Interviewer: The target is a bacterial HxlR-like helix-turn-helix family protein.

Its sequence is: MSAVDCPVRDVLDRIGDKWSTLILGTLAAGPHRFSAVQRTVPDISKRMLTQTFRDLERDGLVARTVFPTKPPSVEYRLTPLGQTILEPLDVLVRWADRSQADIEAARQAFDTAS

The starting minibinder is: SAQEAKLNVEAALILVLKFRSMDVDDEEAVERAIREAFDEGIKALGLDLSEETKRRYFARFAPIARRLWRLYKLYLLMR

The predicted pose of the binder on its target:
Amino acid sequence: MSAVDCPVRDVLDRIGDKWSTLILGTLAAGPHRFSAVQRTVPDISKRMLTQTFRDLERDGLVARTVFPTKPPSVEYRLTPLGQTILEPLDVLVRWADRSQADIEAARQAFDTAS
Amino acid sequence: SAQEAKLNVEAALILVLKFRSMDVDDEEAVERAIREAFDEGIKALGLDLSEETKRRYFARFAPIARRLWRLYKLYLLMR
Repeated sequence: MSAVDCPVRDVLDRIGDKWSTLILGTLAAGPHRFSAVQRTVPDISKRMLTQTFRDLERDGLVARTVFPTKPPSVEYRLTPLGQTILEPLDVLVRWADRSQADIEAARQAFDTAS
Repeated sequence: SAQEAKLNVEAALILVLKFRSMDVDDEEAVERAIREAFDEGIKALGLDLSEETKRRYFARFAPIARRLWRLYKLYLLMR
């Protein structure tokens, strides 16, 4: 297995994407239509949301369901794999929140000594 | 259930819209917004739920909403 095909790096690229984390969090509440997700995620264009869904589908985190209505209706949902990324992401965010004061103190100490 | 899932979706939408106009670092305000969004979701869907059912549904919604709150704060930092 090549070192270039690192699953950890792929996951880090996804969670570092500006839109993906909020979209995943939104879908944790349940399936959403495209327009509902767009309303939930401020400042995302239709083009960017389309690309973000494609990326999340390609990674197996999101799936869409086409219902046989007239016209067909489409919903996006978390896959079982997509559900599993929420807890690691939440742990990272909580760590950052708890650590903010210590990080700022370390930055001040470094900057003063420099 | 399908009813609960639809409520969670509606309440989450309402909640994120509330986040756009509030101080999301004010934990007491956020907890109030979570309850408000849930209640507004019930009203928006025209649901007639017993008090027991409301308590049970809210108990499952609140953790989802708090995670959504933390992810919303992350989104703001990455803008």

All structures and binding outcomes here are computed, not measured.

How does N8->F alter the binder's interaction with the target?

Designer: The predicted interaction is essentially unaltered. N8, on the binder's first helix, rests against target A29, and phenylalanine does the same. The larger ring finds no additional partner, and the starting design remains the running best.

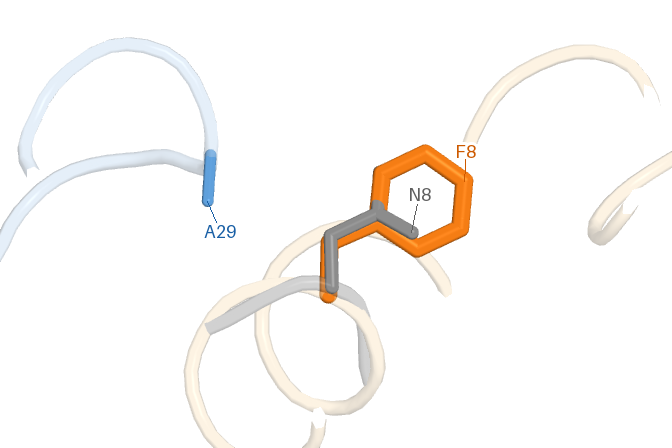
N8->F beside target A29, with the old side chain gray, the new one orange and target residues blue. The close-ups each come from a single predicted structure, whose polar contacts are dashed; a bond that most other predictions lack is treated as absent in the text.

Interviewer: True or false: V9->L together with R67->H strengthens binding.

Designer: False; predicted binding gets weaker. On the first helix, leucine keeps valine's contacts with target G30 and H32 and adds A29 and P31. On the third helix, histidine still touches target L86 and reaches D90, but loses arginine's salt bridge to E87. Either swap could be responsible, and neither is kept.

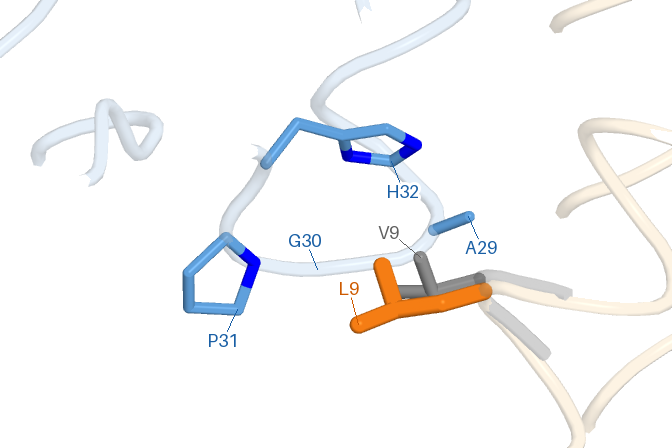
V9->L with target A29, G30, P31 and H32.

Interviewer: How does the R67->M variant bind compared with the running best?

Designer: It is predicted to bind about as well, so R67 stays. Methionine gives up the salt bridge to target E87 and lies against L86 and D90. Either that bridge is worth little, or the flexible nonpolar chain makes up for it.

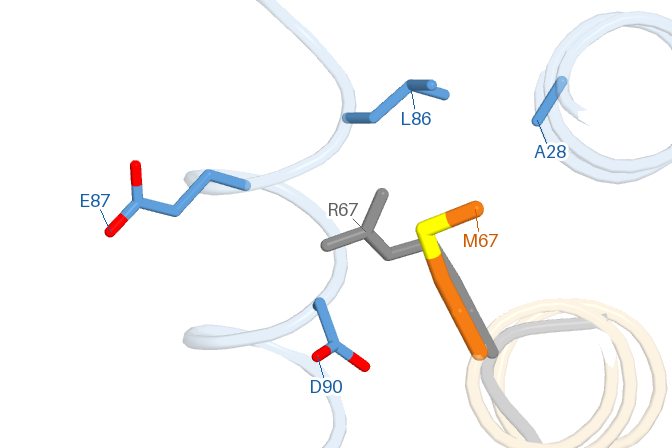
R67->M with target A28, L86, E87 and D90.

Interviewer: What does R67->K do to the interaction?

Designer: It leaves the modelled interaction much as it is. Lysine keeps the positive charge, but touches target D90 in place of L86 and E87. Arginine's particular contacts appear replaceable, though there is no gain to carry forward.

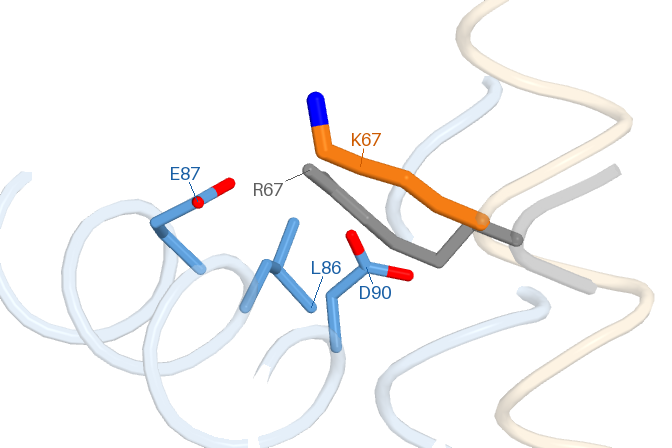
R67->K with target L86, E87 and D90.

Interviewer: True or false: L13->E strengthens binding.

Designer: False; computed binding is essentially unchanged. L13, on the binder's first helix, only grazes target A36, R39 and T40, while glutamate settles against T40. So loose a fit may leave room for a charged group to stay solvated. L13 is retained.

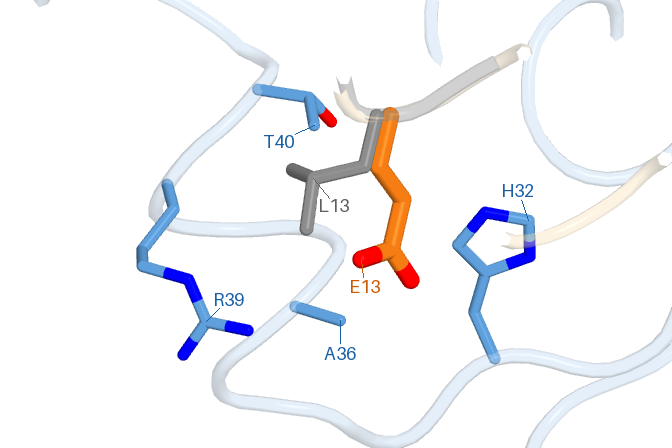
L13->E with target H32, A36, R39 and T40.

Interviewer: How does the R67->Q variant compare with the running best?

Designer: Its expected binding is about the same, and it is set aside. Neutral glutamine stays against target L86 without the salt bridge to E87, which again suggests that this position can do without a positive charge.

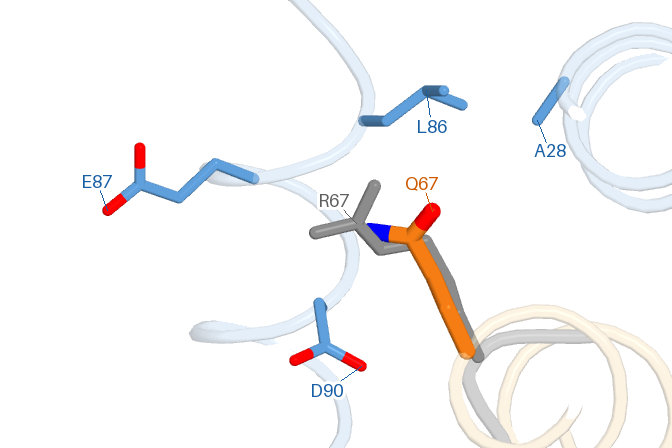
R67->Q with target A28, L86, E87 and D90.

Interviewer: How does L74->R alter the interaction?

Designer: The predicted interaction is enhanced. L74, on the binder's third helix, sits against target T21 and V93, whereas arginine forms a salt bridge with target D97. Reaching that acidic side chain plausibly outweighs the lost packing, although contacts also shift elsewhere, with binder Y72 gaining target P42. This variant becomes the running best.

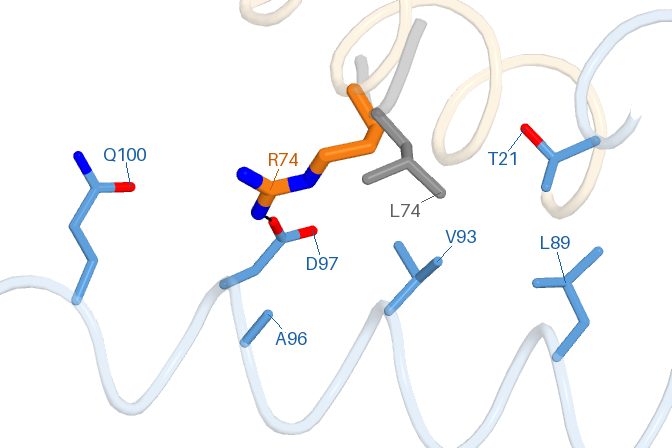
L74->R with target residues including T21, V93 and D97.

Interviewer: True or false: R70->T strengthens binding.

Designer: False; modelled binding weakens. On the third helix, binder R70 pairs with target D90 and lies against target R94 despite their like charges. Threonine touches only target V93, and the bridge from binder R74 to target D97 disappears too. A short, neutral side chain seems a poor match for this acidic stretch, so R70 stays.

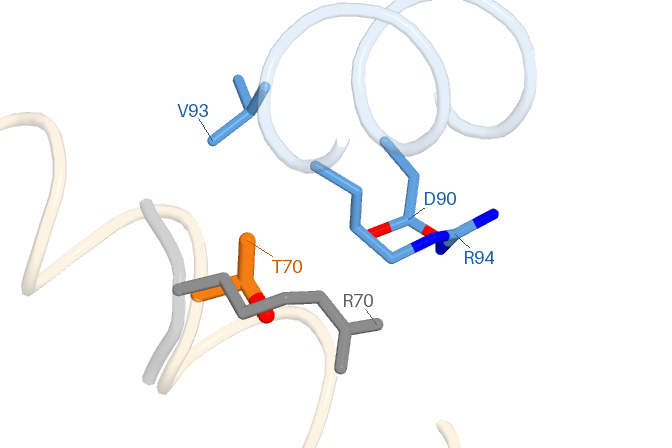
R70->T with target D90, V93 and R94.

Interviewer: How does the Y72->T variant bind compared with the running best?

Designer: It is predicted to bind more weakly and is dropped. The tyrosine, also on the third helix, spans target L22 and P42, while threonine reaches only L22. Salt bridges appear elsewhere, but apparently cannot replace the ring's coverage of this nonpolar surface.

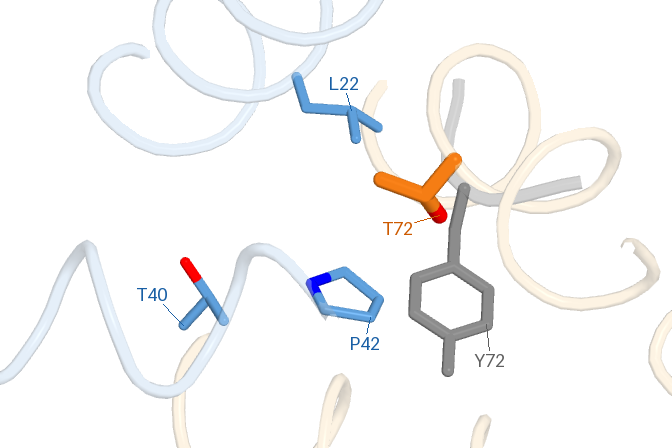
Y72->T with target L22, T40 and P42.

Interviewer: What does I64->E do to the interaction?

Designer: The computed interaction is greatly diminished. I64, on the binder's third helix, nestles against target A28 and A29, while glutamate makes no lasting contact. Alanine methyl groups offer a carboxylate nothing in return for shedding water, which probably explains the loss. I64 stays.

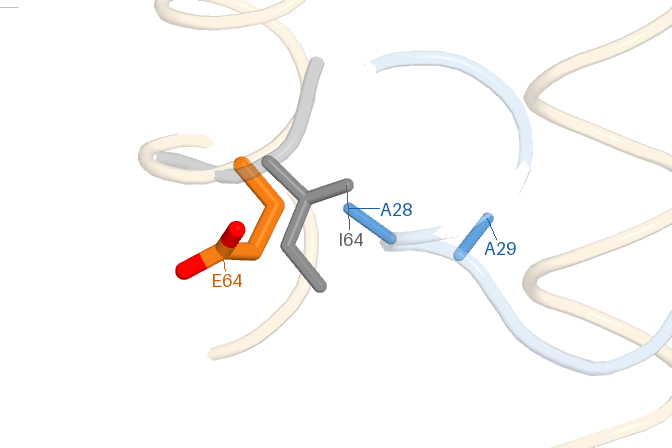
I64->E with target A28 and A29.

Interviewer: True or false: R79->Q strengthens binding.

Designer: False; predicted binding gets much weaker. R79, in the binder's tail beyond the third helix, forms a salt bridge with target D43. The variant cannot be placed reliably on the target, so its contacts are unknown. The bridge may help secure this particular design, and the swap is not kept.

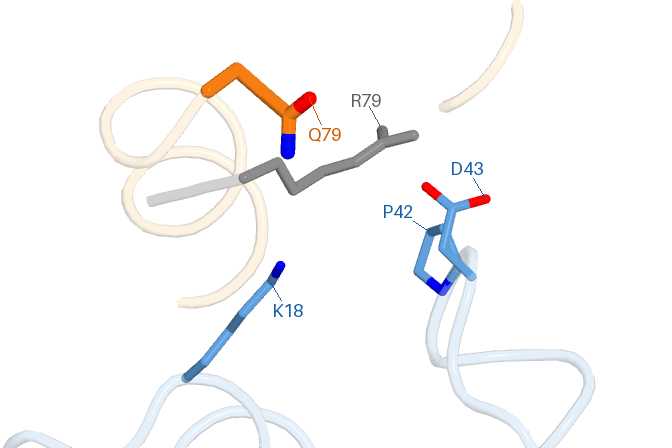
R79->Q laid onto the earlier design's pose, with target K18, P42 and D43.

Interviewer: How does the A5->I variant compare with the running best?

Designer: It is expected to bind far more weakly, so A5 stays. That alanine, early in the first helix, only brushes target A29, and the variant has no trustworthy bound arrangement. A bulky, branched side chain might crowd the site, but the contacts do not explain so large a drop.

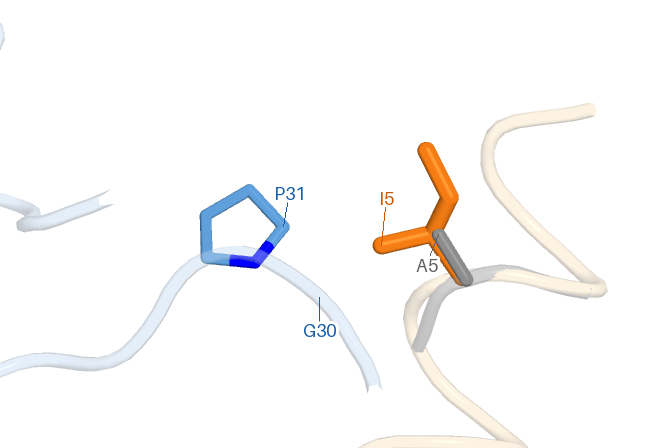
A5->I laid onto the earlier design's pose, with target G30 and P31.

Interviewer: How do I64->M and Y72->H together alter the interaction?

Designer: The predicted interaction is sharply diminished. In the running best, the isoleucine covers target A28 and A29, and the tyrosine covers target L22 and P42. With both replaced, no dependable complex emerges. Disturbing both nonpolar patches may be too much, but the effects cannot be separated. Neither swap is kept.

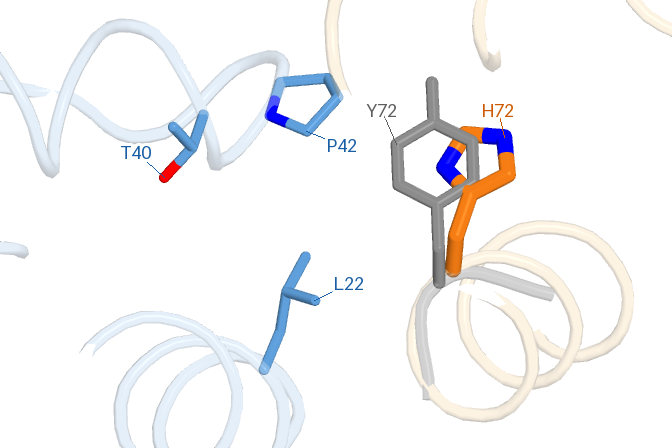
Y72->H laid onto the earlier design's pose, with target L22, T40 and P42.

Interviewer: True or false: L71->F strengthens binding.

Designer: True, predicted binding improves greatly. L71, on the binder's third helix, touches target T21 and L89. Phenylalanine keeps both and adds L22, G25, D90 and V93, so its broad ring appears to fill space between target helices that leucine leaves open. Binder R74 also shifts, trading its bridge to target D97 for hydrogen bonds to T21 and the backbone of I15. This variant is now the running best.

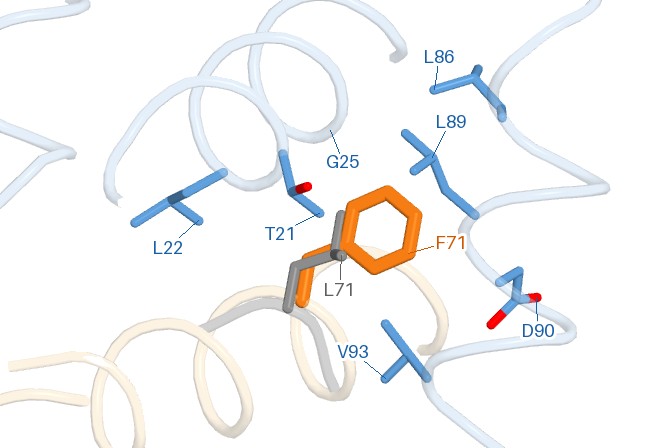
L71->F with target T21, L22, G25, L86, L89, D90 and V93.

Interviewer: How does the R20->V variant bind compared with the running best?

Designer: It is predicted to bind far more weakly. R20, on the binder's first helix, hydrogen bonds to the backbone of target R39 and leans on P42. Valine's short side chain cannot donate that bond, a possible cause, though the variant gives no reliable complex to inspect. R20 stays.

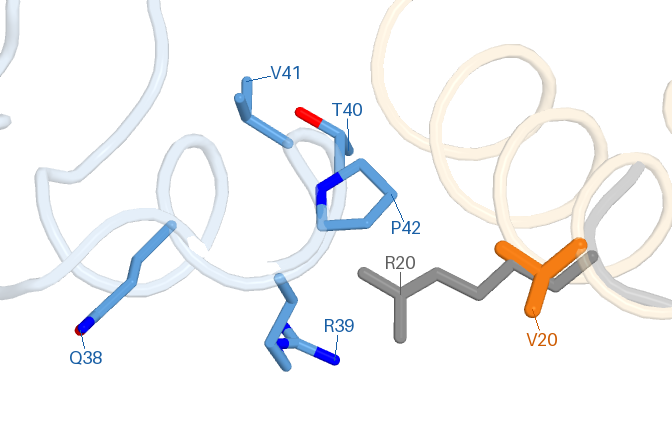
R20->V laid onto the earlier design's pose, with target residues including R39 and P42.

Interviewer: With F71 in place, how does R79->Q alter the interaction?

Designer: This time it leaves the predicted interaction essentially unaltered. Glutamine replaces the salt bridge to target D43 with hydrogen bonds to K18 and D43, while binder R74 loses its hydrogen bond to target T21. Perhaps the packing around binder F71 makes the design less dependent on its tail, so the cost of a swap depends on the rest of the interface. With no gain, R79 stays.

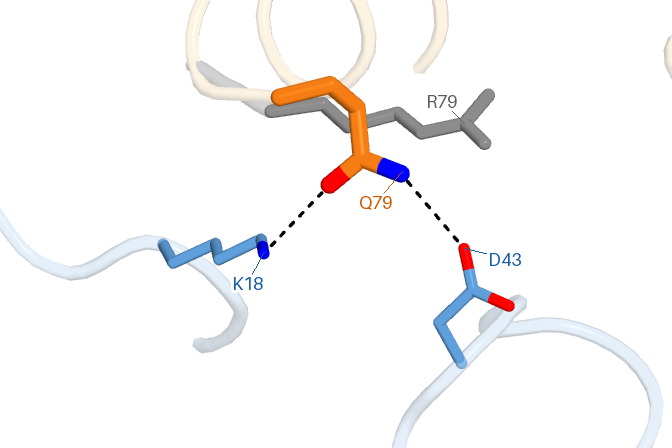
R79->Q with target K18 and D43.

Interviewer: True or false: A5->T together with R74->F strengthens binding.

Designer: True, computed binding improves. Threonine only skims target A29, G30 and P31. Phenylalanine gives up arginine's hydrogen bonds, stays against target T21 and V93 and adds A96, while binder L77 gains target Q100. Wider nonpolar packing is a plausible reason, but neither swap can be credited alone. Both enter the running best.

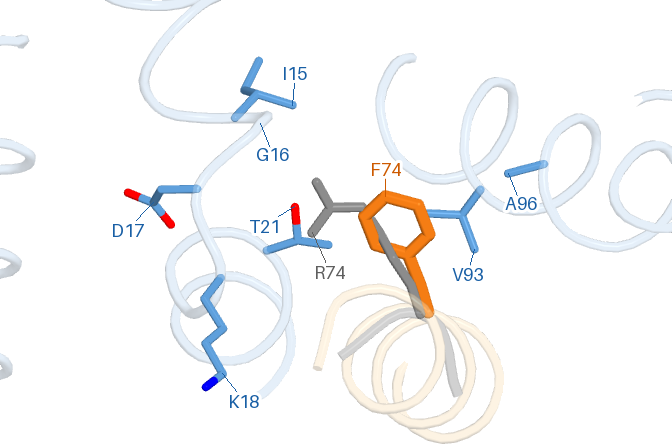
R74->F with target residues including I15, T21, V93 and A96.

Interviewer: How does the R67->L variant bind compared with the running best?

Designer: It is predicted to bind about as well and is not kept. Arginine here forms salt bridges with target E87 and D90, while leucine merely grazes G25 and L86. Those bridges seem to add little, perhaps because exposed charges are already well satisfied by water.

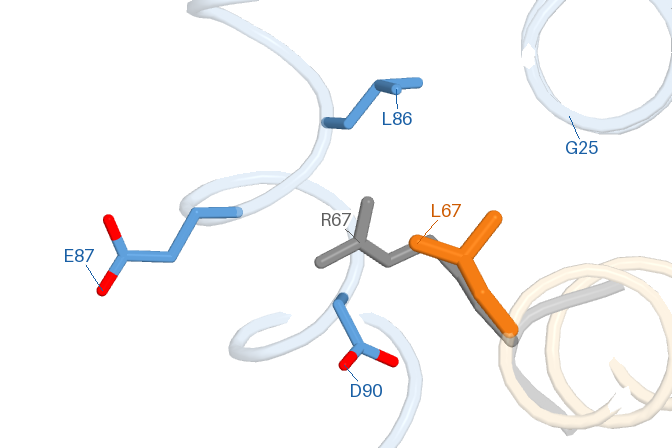
R67->L with target G25, L86, E87 and D90.

Interviewer: Which design is best overall?

Designer: The one carrying A5->T, L71->F and, by way of arginine, L74->F. It is predicted to bind far better than the start, with a confidently modelled interface.

Its sequence is: SAQETKLNVEAALILVLKFRSMDVDDEEAVERAIREAFDEGIKALGLDLSEETKRRYFARFAPIARRLWRFYKFYLLMR

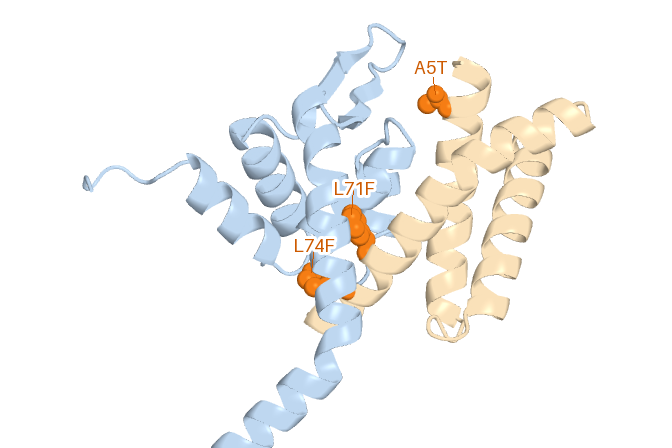
The whole final complex, with the target pale blue, the binder pale orange and side chains that differ from the start as orange spheres.

Interviewer: What does this target want from a binder?

Designer: The predictions favor a third helix rich in aromatic and nonpolar side chains. The clearest case is binder F71, against target T21, G25, L89 and V93. Binder Y72 spans target L22 and P42, and binder I64 covers target A28 and A29. Position 74 does better with arginine than leucine, and the best design has phenylalanine there, alongside T5. Binder Y75 also lies against target W19, L22 and P42, though no variant tests it.

Around that core, they favor long polar side chains: binder R20 reaching the backbone of target R39, and binder R70 pairing with target D90. Binder R79 pairs with target D43, but can give way to glutamine once F71 is present. Binder positions 8, 13 and 67 tolerate the single swaps tried. The predictions argue against a negative charge at 64, short side chains at 20, 70 or 72, and isoleucine at 5.